# Editing a nanobody against shikimate kinase

The target was shikimate kinase from Fundicoccus ignavus, possibly a single domain of the protein. The site was a mostly helical surface with nonpolar side chains set among polar and charged ones.

Target sequence: MILIGFMGAGKSTIARLLGKELGRPFIDIDTEIEKNLEMSISEYFAQRGETAFRQIELEVLKLALTTERIISTGGGCIETAAVRSLLKERQDVIFLRCSFDLLYERVTREAVASLRPLVNQKTKSELTALYESRLGYYQEVAQITIDTDALTPIEIVEEIQQLVHN

The binder was a 118-residue nanobody, with residues numbered sequentially rather than by an antibody scheme.

Starting sequence: EVQLVESGGGLVQPGGSLRLSCAASGYTFSTYITGWYRQAPGKGREFVAAIISGVFTIYADSVKGRFTISRDNSKNTVYLQMNSLRAEDTAVYYCAAGDVDPGSKFYWGQGTQVTVSS

Predicted structure:
């Protein structure tokens, strides 16, 4: 099972809960990248740029696909055509679709809680454009879409189990 | 034709160490994902460790900090260094190599027995 969706969609939370329910470990791609790089993704972006990061992201995703784990992906991984090709022919890619207003609320709340302004982000308008540009990619590769706005994490997990196994 | 040959298995006491080797012929490891899987008696096969591009690795949680996967491209060989072995590590260990692209396959070795016992 592979979870995709925009930042703030709750992919890691849902992956962890699914792992508990199914007795399967989960993996967060961004966490594995940071472990292997021994630095933050933000630091790597600043040093090497996005193209280099997307190549590493692809390689770590390929590696994770060999592990039989529940996979939580980064929000931008579907911008890479090779990633879309890997995911498109599977039966277990799940898009957690959340409205942009709710995602923006979550992202803004997180930035304030960390005492960082919405720093490396720009305007709400720029984030809206990013969300909209990625939405087509999520829809292209997912076999299952869950609309999450009105659902609790447990309800999302229950919906996923019903749709994947049945 | 790709062939993978595991070696280095055996009997070891708890807390001991073993180093498994997987030699490839008919192909070059440097372009593939290579991994180790294991199967205990009466159990399904489980993931242990994998490596891509010689630098990126993932480990099963049960072996993190105890096992290290590595690759020697000059010998076309992948290793699994197993330290602090426990009874629950007893299994047949399989080497596998391949790609995850659509239509791709993994190639499997014959397995090597590891037994951790007093």
């Amino acid at each position: 099972m592979i979870l995709i969706g925009f930042m703030g969609a709750g992919k890691s939370t849902i992956a962890r809960l699914l792992g508990k329910e199914l007795g399967r470990p989960f993996i967060d791609i961004d966490t594995e990248i940071e472990k292997n790089l021994e630095m933050s993704i933000s630091e790597y972006f600043a040093q090497r740029g996005e193209t280099a990061f997307r190549q590493i992201e692809l390689e770590v995703l390929k590696l994770a696909l060999t592990t039989e784990r529940i996979i939580s992906t980064g929000g931008g991984c579907i911008e890479t055509a090779a990633v879309r090709s890997l995911l498109k022919e599977r039966q277990d890619v799940i898009f957690l679709r959340c409205s942009f207003d709710l995602l923006y609320e979550r992202v803004t709340r997180e930035a304030v809680a960390s005492l960082r302004p919405l720093v490396n982000q720009k305007t709400k308008s720029e984030l809206t454009a990013l969300y909209e540009s990625r939405l087509g990619y999520y829809q292209e590769v997912a076999q299952i879409t869950i609309d999450t706005d009105a659902l609790t994490p447990i309800e999302i997990v229950e919906e996923i189990q019903q749709l994947v196994h049945n | 034709e790709v062939q993978l040959v595991e070696s280095g298995g055996g009997l070891v006491q708890p807390g001991g160490s073993l180093r498994l080797s997987c030699a490839a012929s008919g192909y070059t490891f440097s372009t593939y994902i290579t991994g180790w899987y294991r199967q205990a008696p009466g159990k399904g096969r489980e993931f242990v460790a994998a490596i891509i591009s010689g630098v990126f690795t993932i480990y099963a949680d049960s072996v993190k900090g105890r096992f290290t996967i590595s690759r020697d491209n000059s010998k076309n060989t992948v290793y699994l260094q197993m330290n602090s072995l426990r009874a629950e590590d007893t299994a047949v260990y399989y080497c596998a190599a391949g790609d995850v692209d659509p239509g791709s396959k993994f190639y499997w070795g014959q397995g090597t027995q590891v037994t951790v016992s007093s």

The nanobody's CDR2 loop lay against target Asn36 and the helix carrying Glu59 and Leu63, while CDR3 reached target Lys62, Leu65 and Glu89. Nothing was assayed: all structures and effects on binding were model predictions. Each candidate was made from, and compared with, the best design so far, called the working design.

## I51F

Binder Ile51, in CDR2, only grazed target Leu63. Replacing it with phenylalanine brought a predicted loss. Phe51 found no steady contact and the pose shifted, rearranging contacts around target Thr66, so the ring probably acted indirectly.

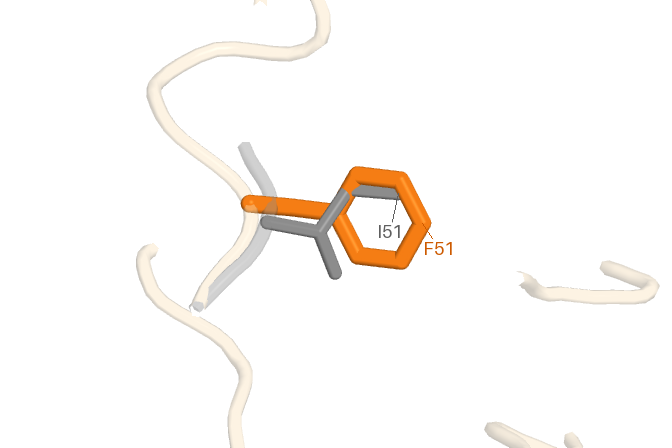
I51F with the old binder laid onto the new pose, the old side chain gray and the new orange; target residues, blue in close-ups, are too distant to appear. In every panel, a dashed line is a polar contact in that particular model; the description keeps to bonds found in a majority of the models.

## F56M and T57N

In CDR2, Phe56 packed against target Asn36, Ile56, Glu59 and Val60, while Thr57 made a backbone hydrogen bond to target Asn36. The candidate with methionine and asparagine here underperformed badly in silico. It could not be placed with confidence, and neither edit could be blamed individually.

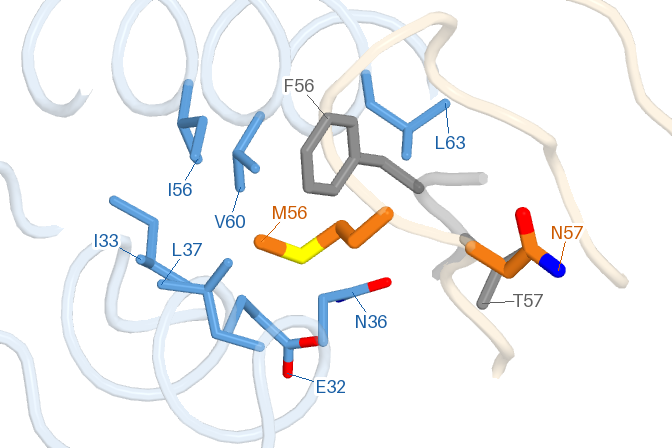
F56M and T57N on the earlier pose, near target Asn36, Ile56, Val60 and Leu63.

## P102I

Binder Pro102, in CDR3, rested against target Glu89. Isoleucine in its place caused a large predicted loss. No reliable pose emerged to explain why, though a branched, nonpolar side chain may have fitted poorly here.

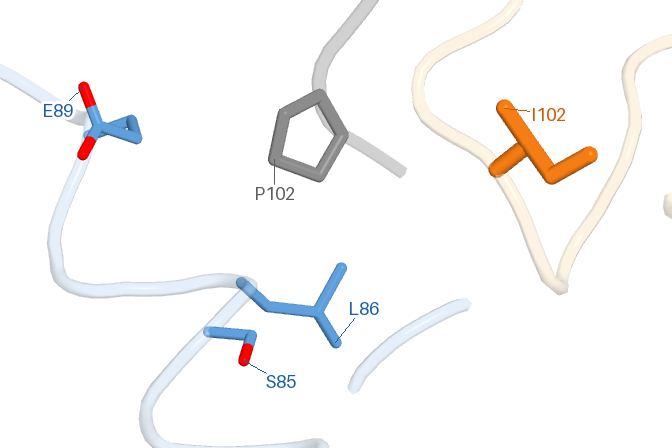
P102I on the earlier pose, near target Ser85, Leu86 and Glu89.

## T57I

Binder Thr57, hydrogen-bonded through its backbone to target Asn36, became isoleucine. This candidate outperformed in silico and became the working design. Ile57 kept the same bond and added nothing visible, so the contacts did not explain the gain.

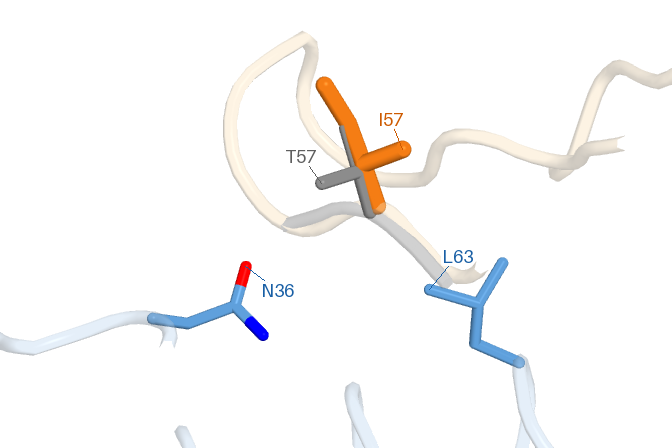
T57I beside target Asn36 and Leu63.

## F56N

Asparagine replaced the binder's Phe56, whose ring covered target Asn36, Ile56, Glu59 and Val60. A large predicted loss followed, with no dependable pose. A small polar amide probably could not cover the nonpolar patch formed by target Ile56 and Val60.

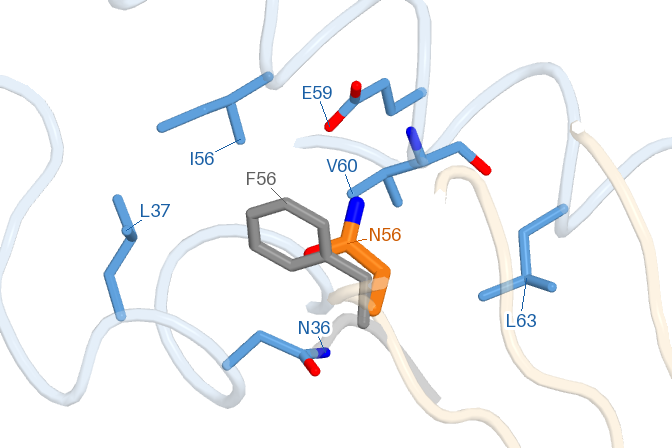
F56N on the earlier pose, near target Asn36, Ile56, Glu59 and Val60.

## A50N

Binder Ala50, in CDR2, lay in only faint contact with target Leu63 and Thr66. Asparagine here gave a predicted gain and was carried forward.

Asn50 packed against target Leu63 and hydrogen-bonded to its backbone and to Thr66. An amide can both donate and accept hydrogen bonds, and it apparently reached partners that alanine's methyl group could not use. That seemed to outweigh losing the bonds from binder Tyr59 and Asp61 to target Arg69.

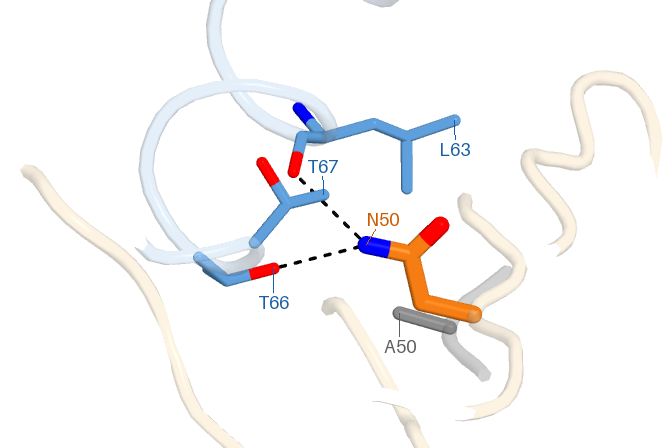
A50N beside target Leu63, Thr66 and Thr67.

## I52N and I57Y

In CDR2, Ile52 packed against target Glu59, Lys62 and Leu63, and Ile57 held the backbone bond to target Asn36. With asparagine at 52 and tyrosine at 57, the candidate outperformed in silico, and both edits joined the working design.

Asn52 hydrogen-bonded to target Glu59 while still touching Leu63. Tyr57 kept the backbone bond and added packing against target Asn36. Either a polar partner for the carboxylate or the ring's extra surface could have helped, and the pair did not separate them.

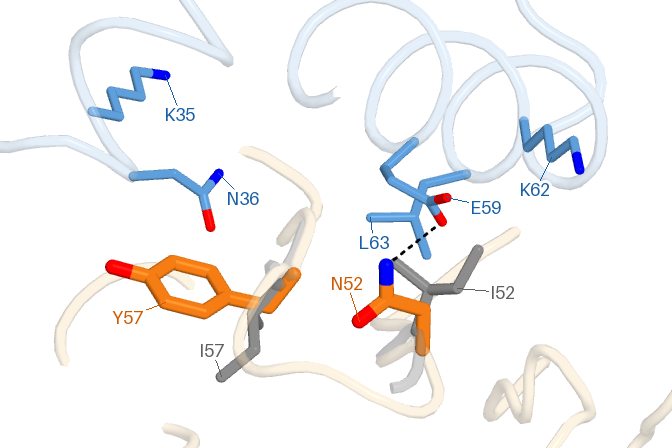
I57Y and I52N among target Lys35, Asn36, Glu59, Lys62 and Leu63.

## Y57H and P102N

Binder Tyr57, which bonded to and packed against target Asn36, became histidine, and Pro102, against target Glu89, became asparagine. The predicted result was about level, so the working design stayed. His57 retained only the backbone bond, and Asn102 had no steady partner, suggesting that neither packing contact was essential.

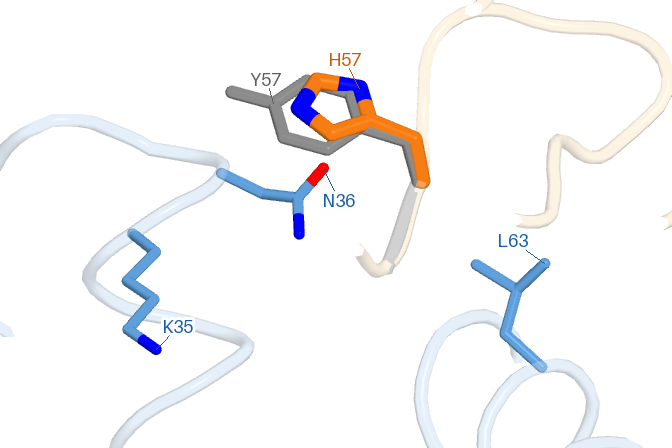
Y57H near target Lys35, Asn36 and Leu63.

## Y57F and V100Y

Binder Tyr57, against target Asn36, lost its hydroxyl, while CDR3's Val100, against target Lys62 and Leu65, became tyrosine. Together they produced a predicted loss.

Phe57 preserved the tyrosine's contacts. Tyr100 touched target Leu65 and Leu86 but not Lys62, and binder Ile58 left target Thr67. Extra bulk at 100 was a plausible cause, but was not tested alone.

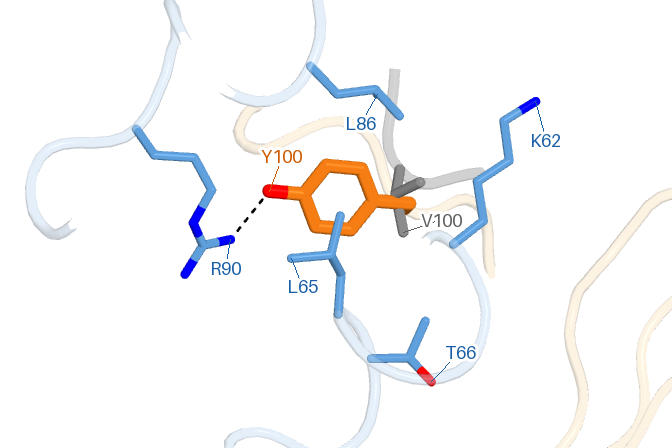
V100Y near target Lys62, Leu65, Thr66 and Leu86.

## N52F and F56V

Binder Asn52 bonded to target Glu59 and touched Leu63, while Phe56 covered target Asn36, Ile56 and Val60. Changing them to phenylalanine and valine made a candidate that underperformed in silico.

Phe52 packed against target Glu59, Lys62 and Leu63 without the hydrogen bond. Val56 touched target Asn36, Glu59, Val60 and Leu63 but missed Ile56, and binder Ile58 again left target Thr67. Either edit could have been responsible.

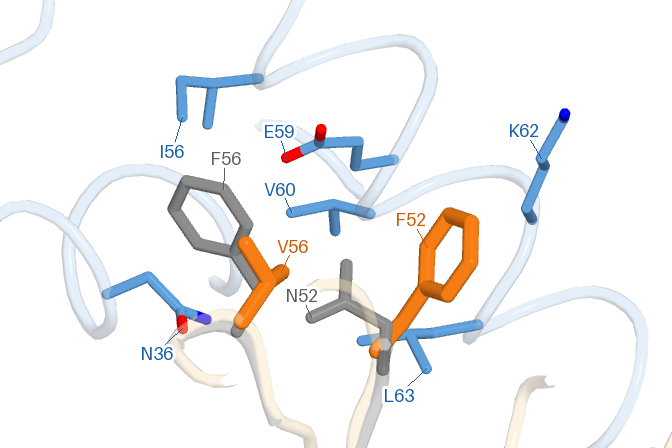
F56V and N52F among target Asn36, Ile56, Glu59, Val60 and Leu63.

## I58E

Binder Ile58, in CDR2, nestled among target Ile27, Glu32, Leu63, Ala64 and Thr67. Glutamate here led to a large predicted loss and no trustworthy pose. Burying a negative charge among mostly nonpolar residues, close to target Glu32, was probably costly.

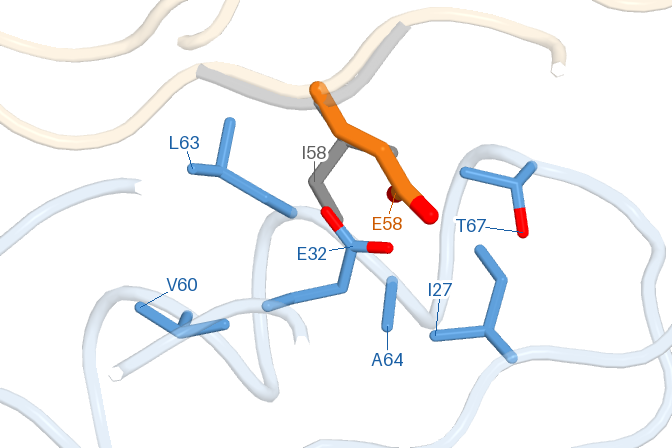
I58E on the earlier pose, among target Ile27, Glu32, Leu63, Ala64 and Thr67.

## I58W

Tryptophan was next put in place of binder Ile58, in the same pocket between target Ile27 and Thr67. It underperformed by a wide margin in silico.

Trp58 touched target Ile27, Glu32 and Leu63 but not Ala64 or Thr67. Binder Tyr57 came away from target Asn36, and framework Arg45 lost its salt bridge to target Glu68, although CDR3 picked up target Ser85 and Leu86. The ring was likely too large to sit without displacing its neighbors.

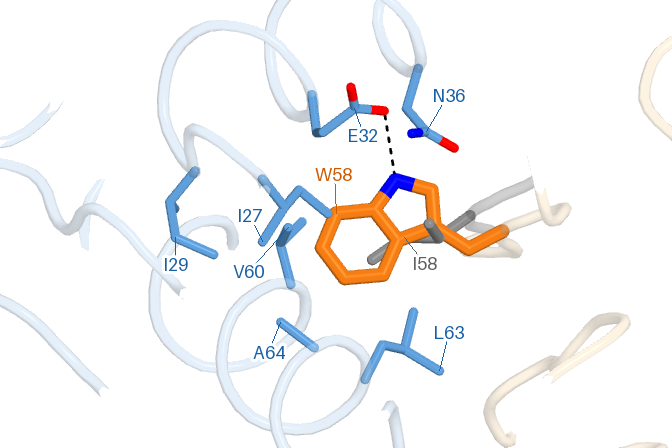
I58W among target Ile27, Glu32, Asn36, Leu63 and Ala64.

## F56I

The binder's Phe56, lying on target Asn36, Ile56 and Val60, became isoleucine. The result was a predicted loss.

The new side chain touched target Asn36, Glu59 and Leu63 but missed Ile56 and Val60. Binder Asn52 also lost target Leu63, and binder Ile58 lost target Ile27 and Glu32. Being nonpolar was apparently not enough without the ring's reach and shape.

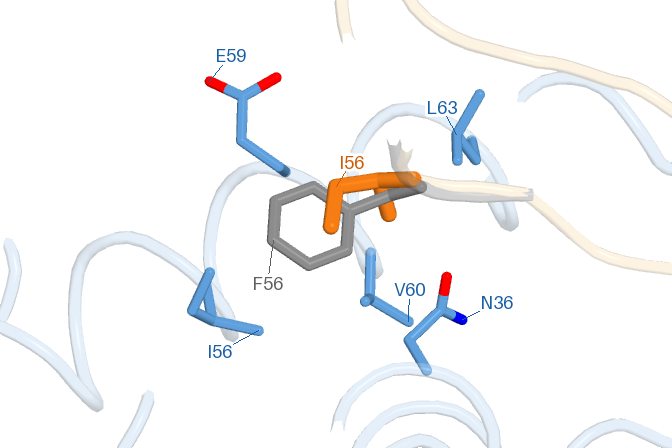
F56I near target Asn36, Ile56, Glu59, Val60 and Leu63.

## D101S

Binder Asp101, in CDR3, formed a salt bridge with target Lys62. Serine made little predicted difference and was not kept. Ser101 merely brushed target Leu86, so the bridge seemed dispensable, perhaps because water competes well for surface charges.

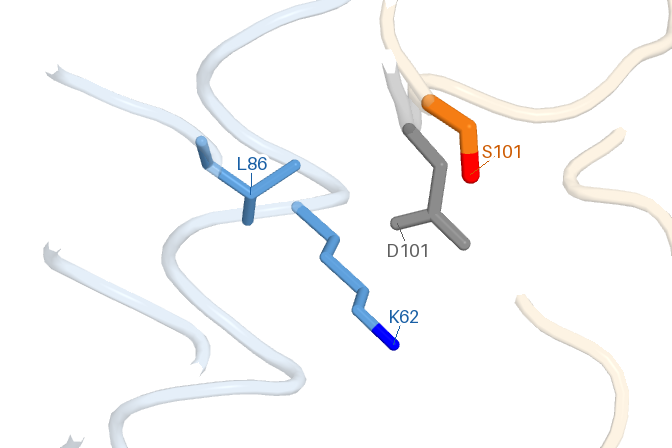
D101S near target Lys62 and Leu86.

## I33W and I58D

Tryptophan replaced CDR1's Ile33, which packed against target Lys62, Leu63 and Thr66, and aspartate replaced binder Ile58 in its pocket beside target Ile27 and Ala64. The predicted loss was large, and the pose was too uncertain to read. Asp58 may have repeated glutamate's problem, leaving the effect of Trp33 unknown.

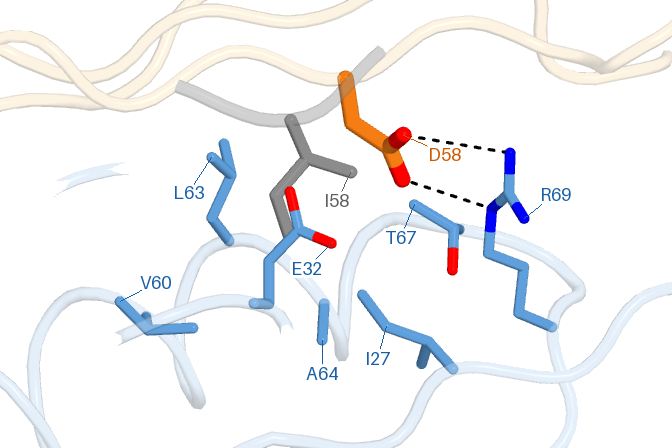
I58D on the earlier pose, among target Ile27, Glu32, Leu63, Ala64 and Thr67.

## P102N

Binder Pro102, against target Glu89, became asparagine, this time alone. The candidate roughly matched the working design in silico and did not replace it.

Asn102 hardly reached target Glu89, while binder Ile58 and Val100 lost target Thr67 and Leu65, respectively. Proline thus appeared replaceable, and the earlier loss may have reflected isoleucine itself or the design it was tried in.

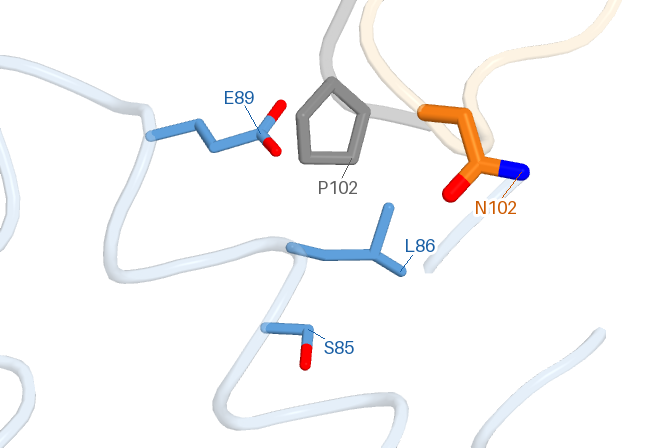
P102N near target Ser85, Leu86 and Glu89.

## The final design

The best design carried A50N, I52N and T57Y, the last reached by way of isoleucine. It showed a large predicted gain over the start, with a confidently modelled interface.

Final sequence: EVQLVESGGGLVQPGGSLRLSCAASGYTFSTYITGWYRQAPGKGREFVANINSGVFYIYADSVKGRFTISRDNSKNTVYLQMNSLRAEDTAVYYCAAGDVDPGSKFYWGQGTQVTVSS

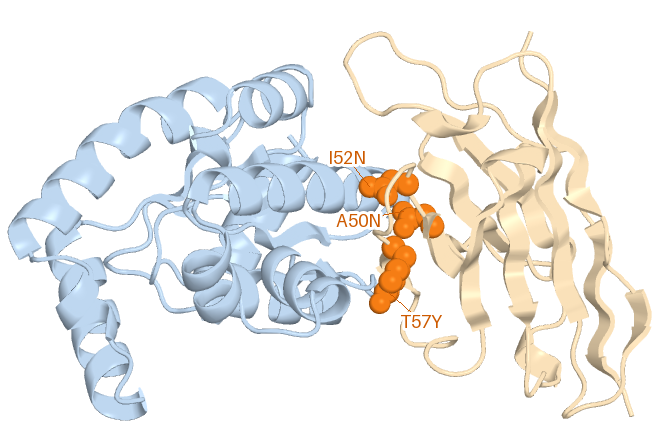
The final complex, with the target pale blue, the binder pale orange and side chains that differ from the start as orange spheres.

## What this target wants from a binder

The predictions favored an interface carried by CDR2 around target Leu63. Binder position 56 did best with phenylalanine over target Ile56 and Val60, and position 58 with isoleucine, nonpolar and compact, beside target Ile27 and Ala64.

Next to this core, they favored asparagine at binder position 50, bonding to target Thr66 and the Leu63 backbone. Asparagine at 52, facing target Glu59, and tyrosine at 57, against target Asn36, were favored as a pair. Binder Ile33, Tyr37, Phe47, Val100 and Phe106 supplied surrounding contacts, though none was tested alone, while positions 101 and 102 tolerated serine and asparagine, respectively.

The predictions argued against negative charge or tryptophan at binder position 58, smaller side chains at 56, phenylalanine at 51 and isoleucine at 102.